Researcher: The target is a CENP-V/GFA domain-containing protein, and the site is a patch of strands with their neighbouring loops. The binder is a 73-residue minibinder.

Target sequence: MKNKYYGSCLCGKVRFEVEGEFDQFYLCHCEHCRKDTGSAHSANLFSSSACLKWVVGEDKVKTFNLFPTQHVKSFCVDCGSALPNLQMEGKLLVVPAGSLNGDVAMAPNAHIFVSSKADWDNDLENLPKLERLPG

Starting binder: STEAAELLRALRTSKNPNAVMRLLIRLFDRMMAKKAAKGGRLSKAEKANEKAFAALIVIAFLESQQHPIDPNQ

The predicted pose of the binder on its target:
Amino acid sequence: MKNKYYGSCLCGKVRFEVEGEFDQFYLCHCEHCRKDTGSAHSANLFSSSACLKWVVGEDKVKTFNLFPTQHVKSFCVDCGSALPNLQMEGKLLVVPAGSLNGDVAMAPNAHIFVSSKADWDNDLENLPKLERLPG
Amino acid sequence: STEAAELLRALRTSKNPNAVMRLLIRLFDRMMAKKAAKGGRLSKAEKANEKAFAALIVIAFLESQQHPIDPNQ
Repeated sequence: MKNKYYGSCLCGKVRFEVEGEFDQFYLCHCEHCRKDTGSAHSANLFSSSACLKWVVGEDKVKTFNLFPTQHVKSFCVDCGSALPNLQMEGKLLVVPAGSLNGDVAMAPNAHIFVSSKADWDNDLENLPKLERLPG
Repeated sequence: STEAAELLRALRTSKNPNAVMRLLIRLFDRMMAKKAAKGGRLSKAEKANEKAFAALIVIAFLESQQHPIDPNQ
């Protein structure tokens, strides 16, 4: 049975579909991922078999390669939000989990590269969980 | 498989990310060829092995991203 997922950039000008199965889901705390996202970690889904289709706005997708590393970021040129990219000469699909609409029926497998995590990322799960703004 | 285990060891000790990438591509091509030869029809054990292999490919790719690319290799 094949799953079909839909996603978009923040401004909506890029829309895409992913058909297939994801193999792994990782939360990466390496320095490149923190710099890339401006956050504690990236959240990426990986597939060696799923197919990506750009529905609208493929011409607004730009890919940045941080030479001489293998770090890659694909994003919408109009709003900057992260979008899927293909690695290993098109053989590995990488999807930012937040770029997908709706539910992903898969929990993250692990936090990875935690030795380089941010100092403020030691105990996030124990912070107060507010329904709205404080105060 | 044994090849996936050898790749993981190589990633953990390698100073040569281009060699690691060549191993990843070879491993991926073999996985795809095996699946295609069976028309996508796999036993329960073969499906479990495929899933474990796919997970190892992702891990191996992520390990390779921690090394600079040497354009001369």

Modeller: All structures and outcomes here are computed predictions, and none is a measurement. The binder's third helix lays I57, V58, F61 and L62 against a largely hydrophobic surface that includes target Y26, F46, M88 and L92. On its second helix, D29 forms a salt bridge with target K91.

Researcher: Each variant builds on the running best and is compared with it. What does V58→W do?

Modeller: Predicted affinity is lower. Valine sits against target Q24, Y26 and F46, while the tryptophan variant cannot be placed reliably. The large ring probably lacks room.

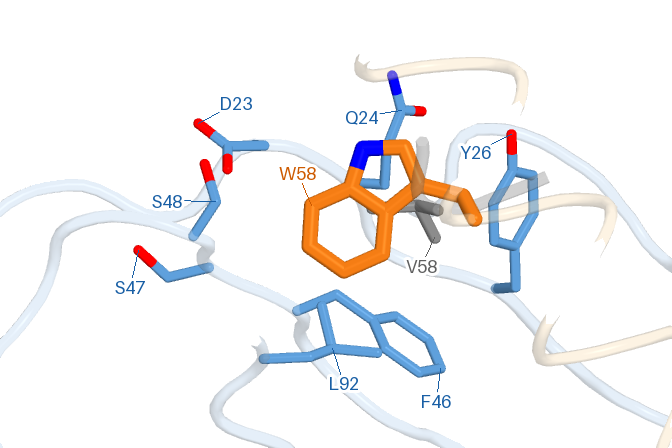
V58→W near target Q24, Y26 and F46, with the old side chain gray, the new one orange and target residues blue. Throughout, dashed lines are the polar contacts of just the one model drawn; the text goes by what most predictions agree on, which may be fewer bonds.

Researcher: And Q65→T, on the same helix?

Modeller: The modelled interface improves, making this the running best. Glutamine hydrogen-bonds to the backbone of target Q70. Threonine instead touches target Q70 and H71, and its own backbone bonds to target H32. Other contacts shift too, so the gain may not be purely local.

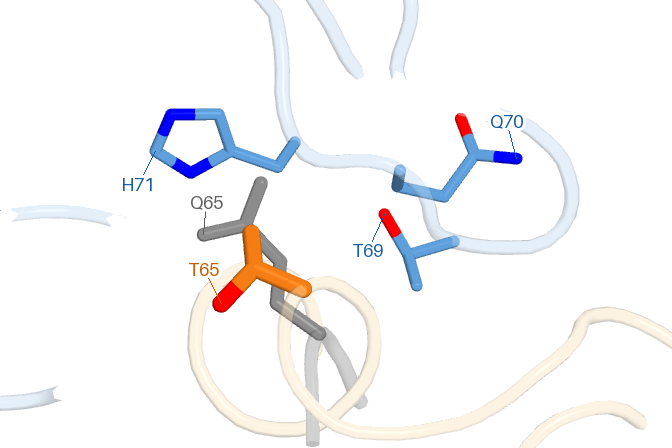
Q65→T beside target T69, Q70 and H71.

Researcher: What about D29→S + F61→L + I69→R?

Modeller: The modelled interface deteriorates, leaving no dependable pose. The swaps remove the charge paired with target K91, shrink a ring lying against the strands and alter a loop residue beside target P68. Their effects cannot be separated.

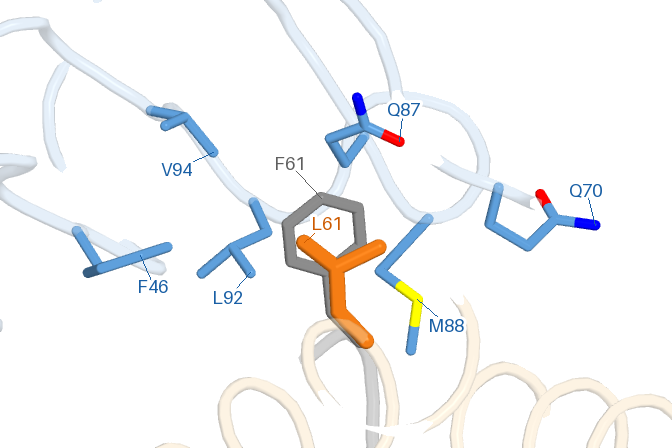
F61→L among target F46, Q87, M88 and L92.

Researcher: I25→M + F28→D, on the second helix?

Modeller: Predicted affinity is about the same, so neither is kept. Methionine retains target M88 and E89 and also reaches K91. Aspartate exchanges the ring's contacts with target S48 and K91 for a salt bridge to that lysine, possibly an even trade.

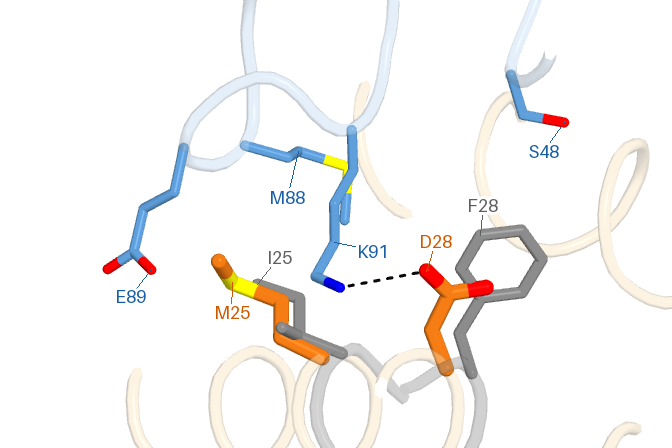
I25→M + F28→D near target S48, M88, E89 and K91.

Researcher: How does I25→D + F61→L fare?

Modeller: Predicted affinity is lower, and the binder's placement is uncertain. Binder I25 touches target M88 and E89, so aspartate there may be repelled by the glutamate. The smaller side chain at 61 could also contribute.

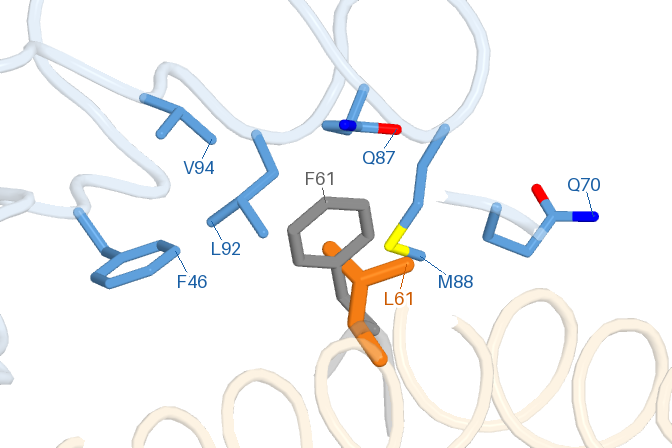
F61→L facing target F46, M88 and L92.

Researcher: And A55→T + F61→N?

Modeller: The modelled interface holds roughly level, and the running best stands. Threonine hydrogen-bonds to target Q24, which alanine only grazes. Asparagine keeps target Q87, M88 and L92 but loses F46. The new bond may offset that loss, and in this pairing position 61 manages without a ring.

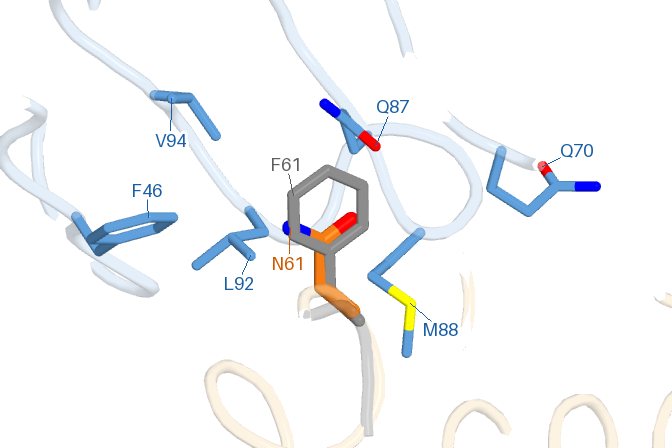
F61→N near target F46, Q87, M88 and L92.

Researcher: What about H67→T, in the binder's tail?

Modeller: Predicted affinity is essentially unchanged, and histidine stays. Both side chains merely brush the target loop around T69, so little seems to be at stake.

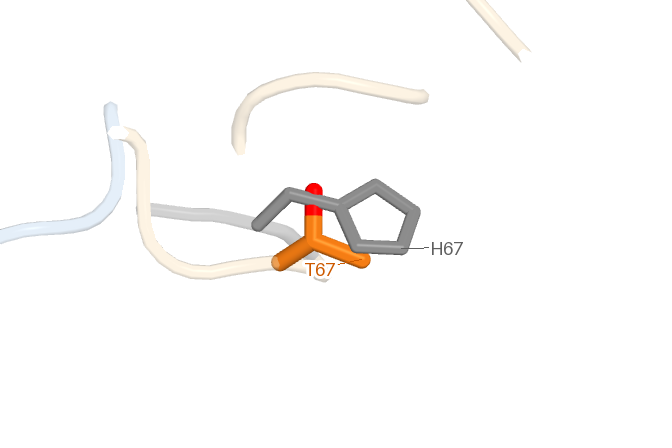
H67→T, with no target residue near enough to draw.

Researcher: I25→V + I57→E + A60→Y?

Modeller: The modelled interface deteriorates sharply, with no trustworthy pose. All three original residues lie by target M88, and binder I57 also meets target L92. A charge against those hydrophobic groups is a plausible cause, though tyrosine might also crowd them.

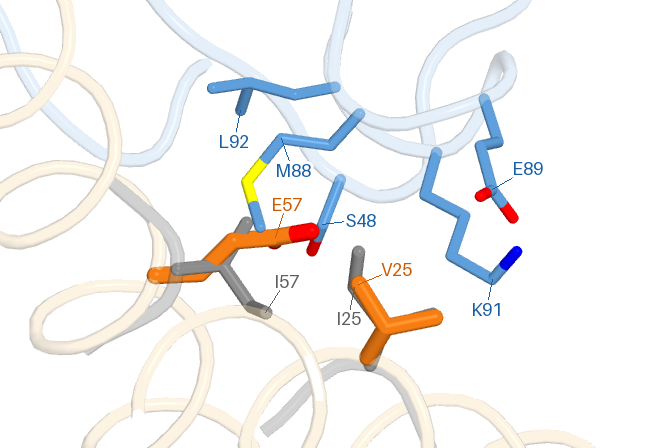
I57→E and I25→V near target M88, E89 and L92.

Researcher: And I57→E + F61→D?

Modeller: Predicted affinity is far lower, and the new contacts cannot be assigned. Both original residues cover target M88 and L92. Two carboxylates there would probably shed water without compensation and repel each other.

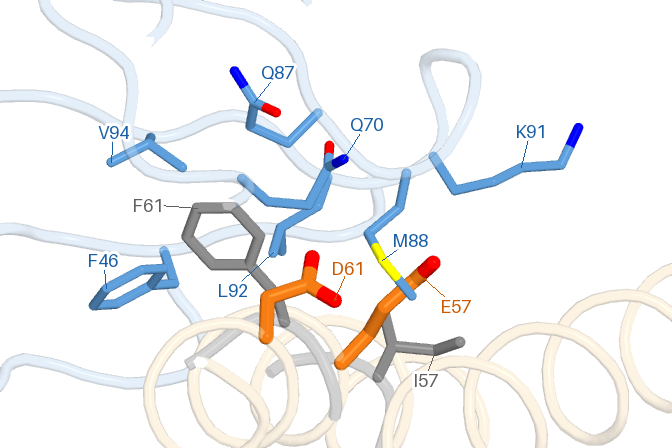
I57→E + F61→D laid onto the earlier design's pose, near target F46, M88 and L92.

Researcher: What does I57→Y + A60→W give?

Modeller: Much lower predicted affinity, without a settled pose. Binder A60 only skims target M88, and tryptophan may overfill that gap. Tyrosine could also bring a hydroxyl against target M88 and L92. Neither explanation is isolated.

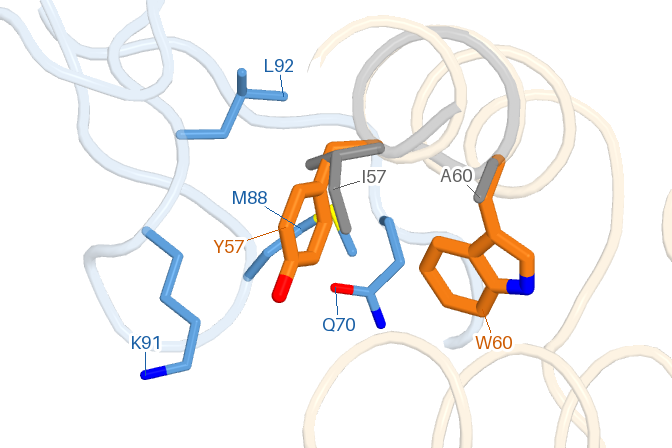
I57→Y + A60→W beside target Q70, M88, K91 and L92.

Researcher: L62→V + T65→K?

Modeller: The modelled interface deteriorates, and its geometry becomes unclear. Valine may be too short to match leucine's reach to target Y26, F46 and I112. Lysine puts a long, charged chain where threonine meets target Q70 and H71.

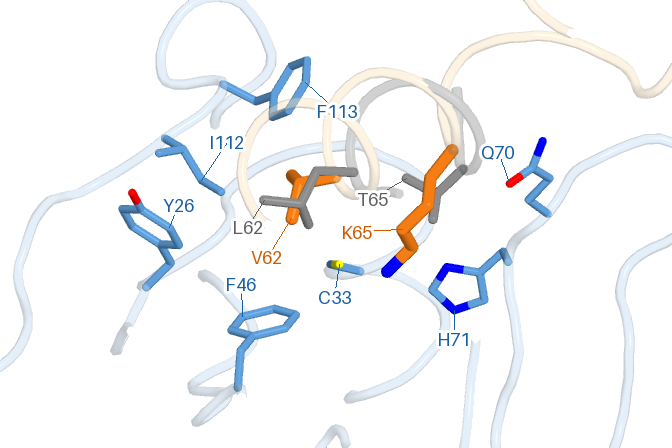
L62→V + T65→K near target Y26, F46, Q70, H71 and I112.

Researcher: How about A54→R + I57→F?

Modeller: Predicted affinity is higher, and both swaps join the running best. Alanine hardly reaches the target, whereas arginine hydrogen-bonds to the backbone and side chain of target S48. Phenylalanine keeps target M88 and trades L92 for K91. Added polar bonds and a broader hydrophobic face could each help.

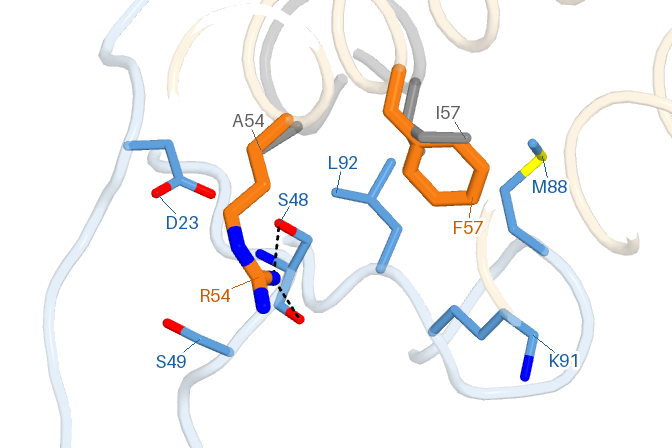
A54→R + I57→F by target S48, M88, K91 and L92.

Researcher: And D29→Q + L62→M?

Modeller: This one lowers predicted affinity. Glutamine gives up the salt bridge to target K91, while methionine keeps target F46 and I112 but exchanges Y26 for C28. The lost charge pair is a likely cost, though methionine may share the blame.

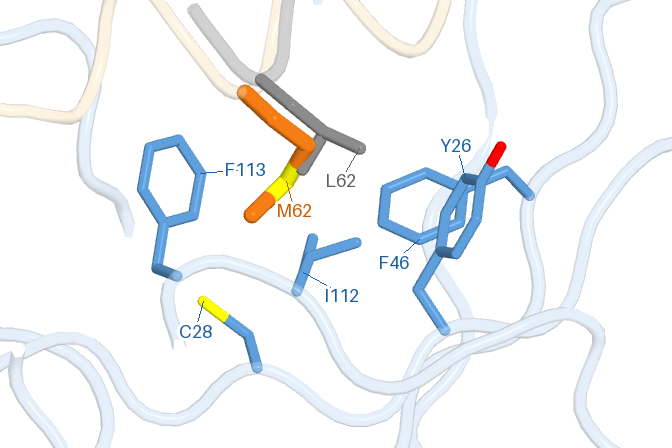
L62→M among target Y26, C28, F46 and I112.

Researcher: What happens with N18→Q + A55→K?

Modeller: The modelled interface improves, so both carry forward. Lysine rests against target Q24, giving more contact than alanine. On the second helix, glutamine loses asparagine's hydrogen bond to target Q70. These mixed changes do not clearly explain the gain.

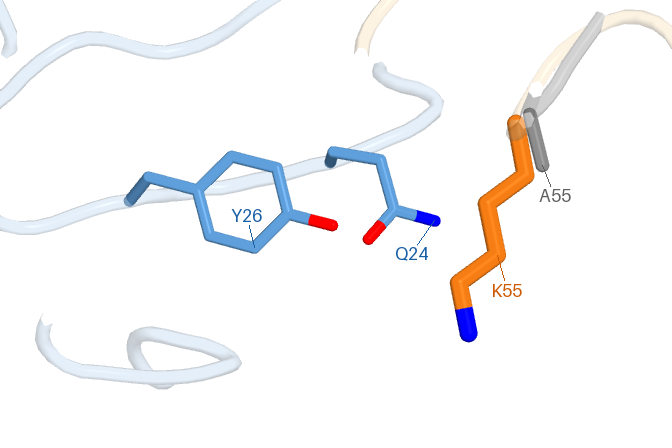
A55→K beside target Q24 and Y26.

Researcher: L24→A + Q66→H?

Modeller: Predicted affinity is far lower. Position 24 has no steady target contact either way, and histidine touches target C30 and F113 as glutamine does. Elsewhere, binder F28 loses target S48 and binder K55 loses target Q24, but other contacts form, leaving the size of the drop unexplained.

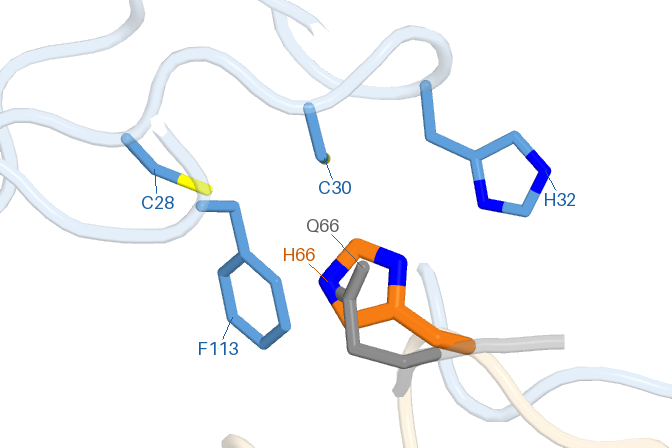
Q66→H near target C30, H32 and F113.

Researcher: And I25→L + T65→P + Q66→W?

Modeller: The modelled interface deteriorates. Leucine preserves isoleucine's contacts, but proline loses target Q70, and tryptophan leaves target C30 and F113. Proline lacks a backbone amide hydrogen and may distort the end of the third helix.

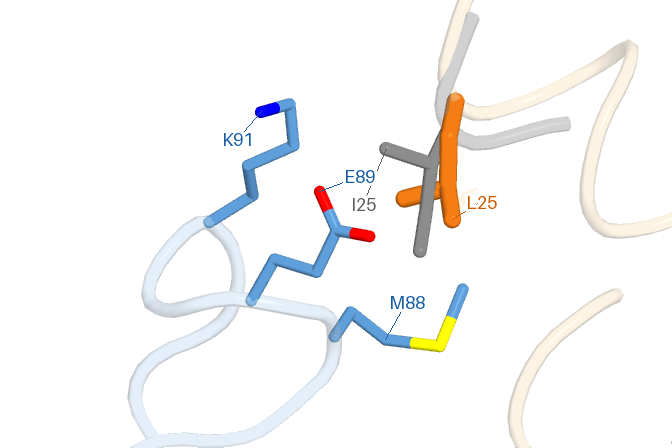
I25→L against target M88, E89 and K91.

Researcher: What about M21→R + L24→A + T65→Q?

Modeller: Predicted affinity is higher, and this becomes the running best. Arginine lies on target M88 as methionine does, alanine just grazes it, and the restored glutamine keeps target Q70. Binder Q18 gains a hydrogen bond to target Q70, and binder F57 adds target S48 and L92, suggesting a subtle reseating. L24→A is thus tolerated in this combination, and the preference at 65 may depend on its surroundings.

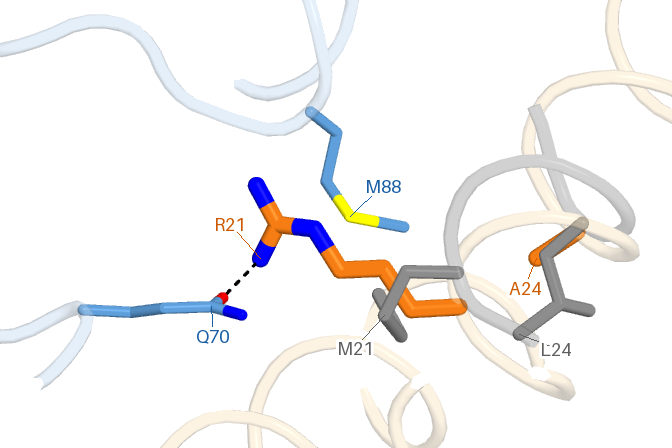
M21→R and L24→A near target Q70 and M88.

Researcher: F57→S + Q65→Y?

Modeller: The modelled interface deteriorates greatly. Serine scarcely reaches target M88, where phenylalanine spans target S48, M88, K91 and L92, and binder R21 loses that methionine too. Tyrosine meets target C30 and C33 and hydrogen-bonds to target H71, but apparently cannot make up for the lost hydrophobic cover.

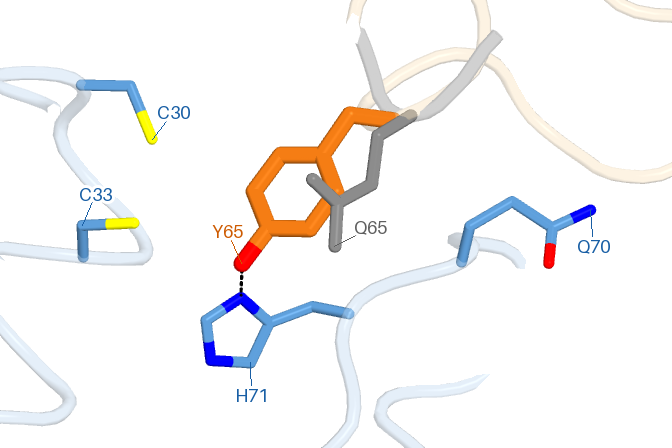
Q65→Y beside target C30, C33, Q70 and H71.

Researcher: And R54→K?

Modeller: Predicted affinity stays about level, so arginine remains. Lysine gives up both hydrogen bonds to target S48 and leans on target D23 instead. Those bonds therefore seem replaceable, with either long, positive side chain serving.

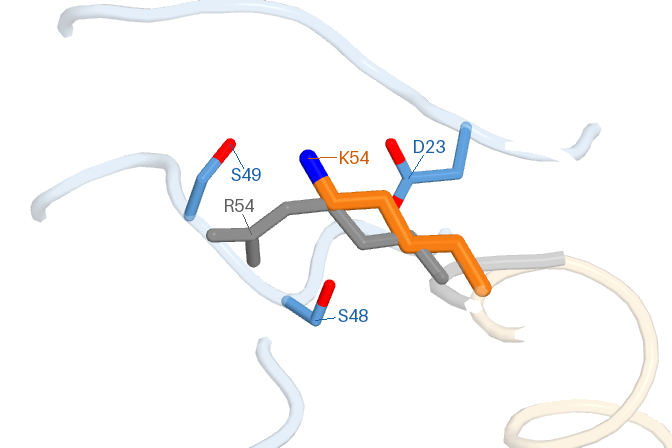
R54→K near target D23, S48 and S49.

Researcher: Which design is best overall?

Modeller: The one completed by M21→R + L24→A + T65→Q, with far higher predicted affinity than the start. Its net changes are N18→Q + M21→R + L24→A + A54→R + A55→K + I57→F.

Final binder: STEAAELLRALRTSKNPQAVRRLAIRLFDRMMAKKAAKGGRLSKAEKANEKAFRKLFVIAFLESQQHPIDPNQ

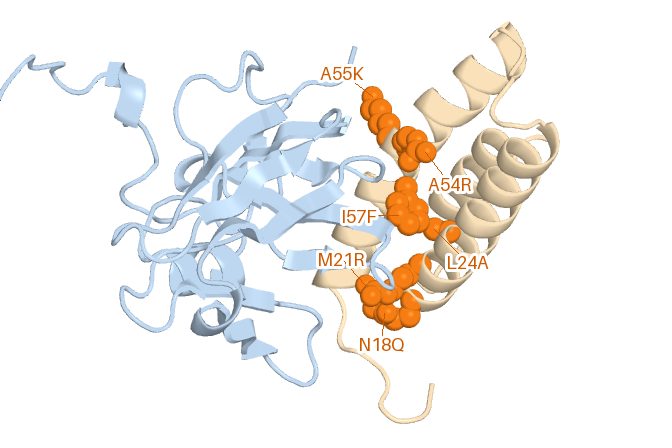
The final complex, with the target pale blue, the binder pale orange and side chains that differ from the start as orange spheres.

Researcher: What does this target want from a binder?

Modeller: The predictions favor a hydrophobic face on the binder's third helix: phenylalanine at 57 over target M88 and L92, compact valine at 58 and leucine at 62 against target Y26 and F46, and phenylalanine at 61, although asparagine passes there alongside A55→T.

Around that core, they favor a long, positive side chain at binder 54, lysine at 55 by target Q24, aspartate at 29 for target K91, and a nonpolar residue at 25. Glutamine or threonine at binder 65 suits target Q70, and glutamine at 66 meets target F113.

They disfavor tryptophan at binder 58 and, less certainly because the swaps come in groups, acid or serine at 57, acid at 25 or 61, large rings at 60, proline at 65 and rings at 66.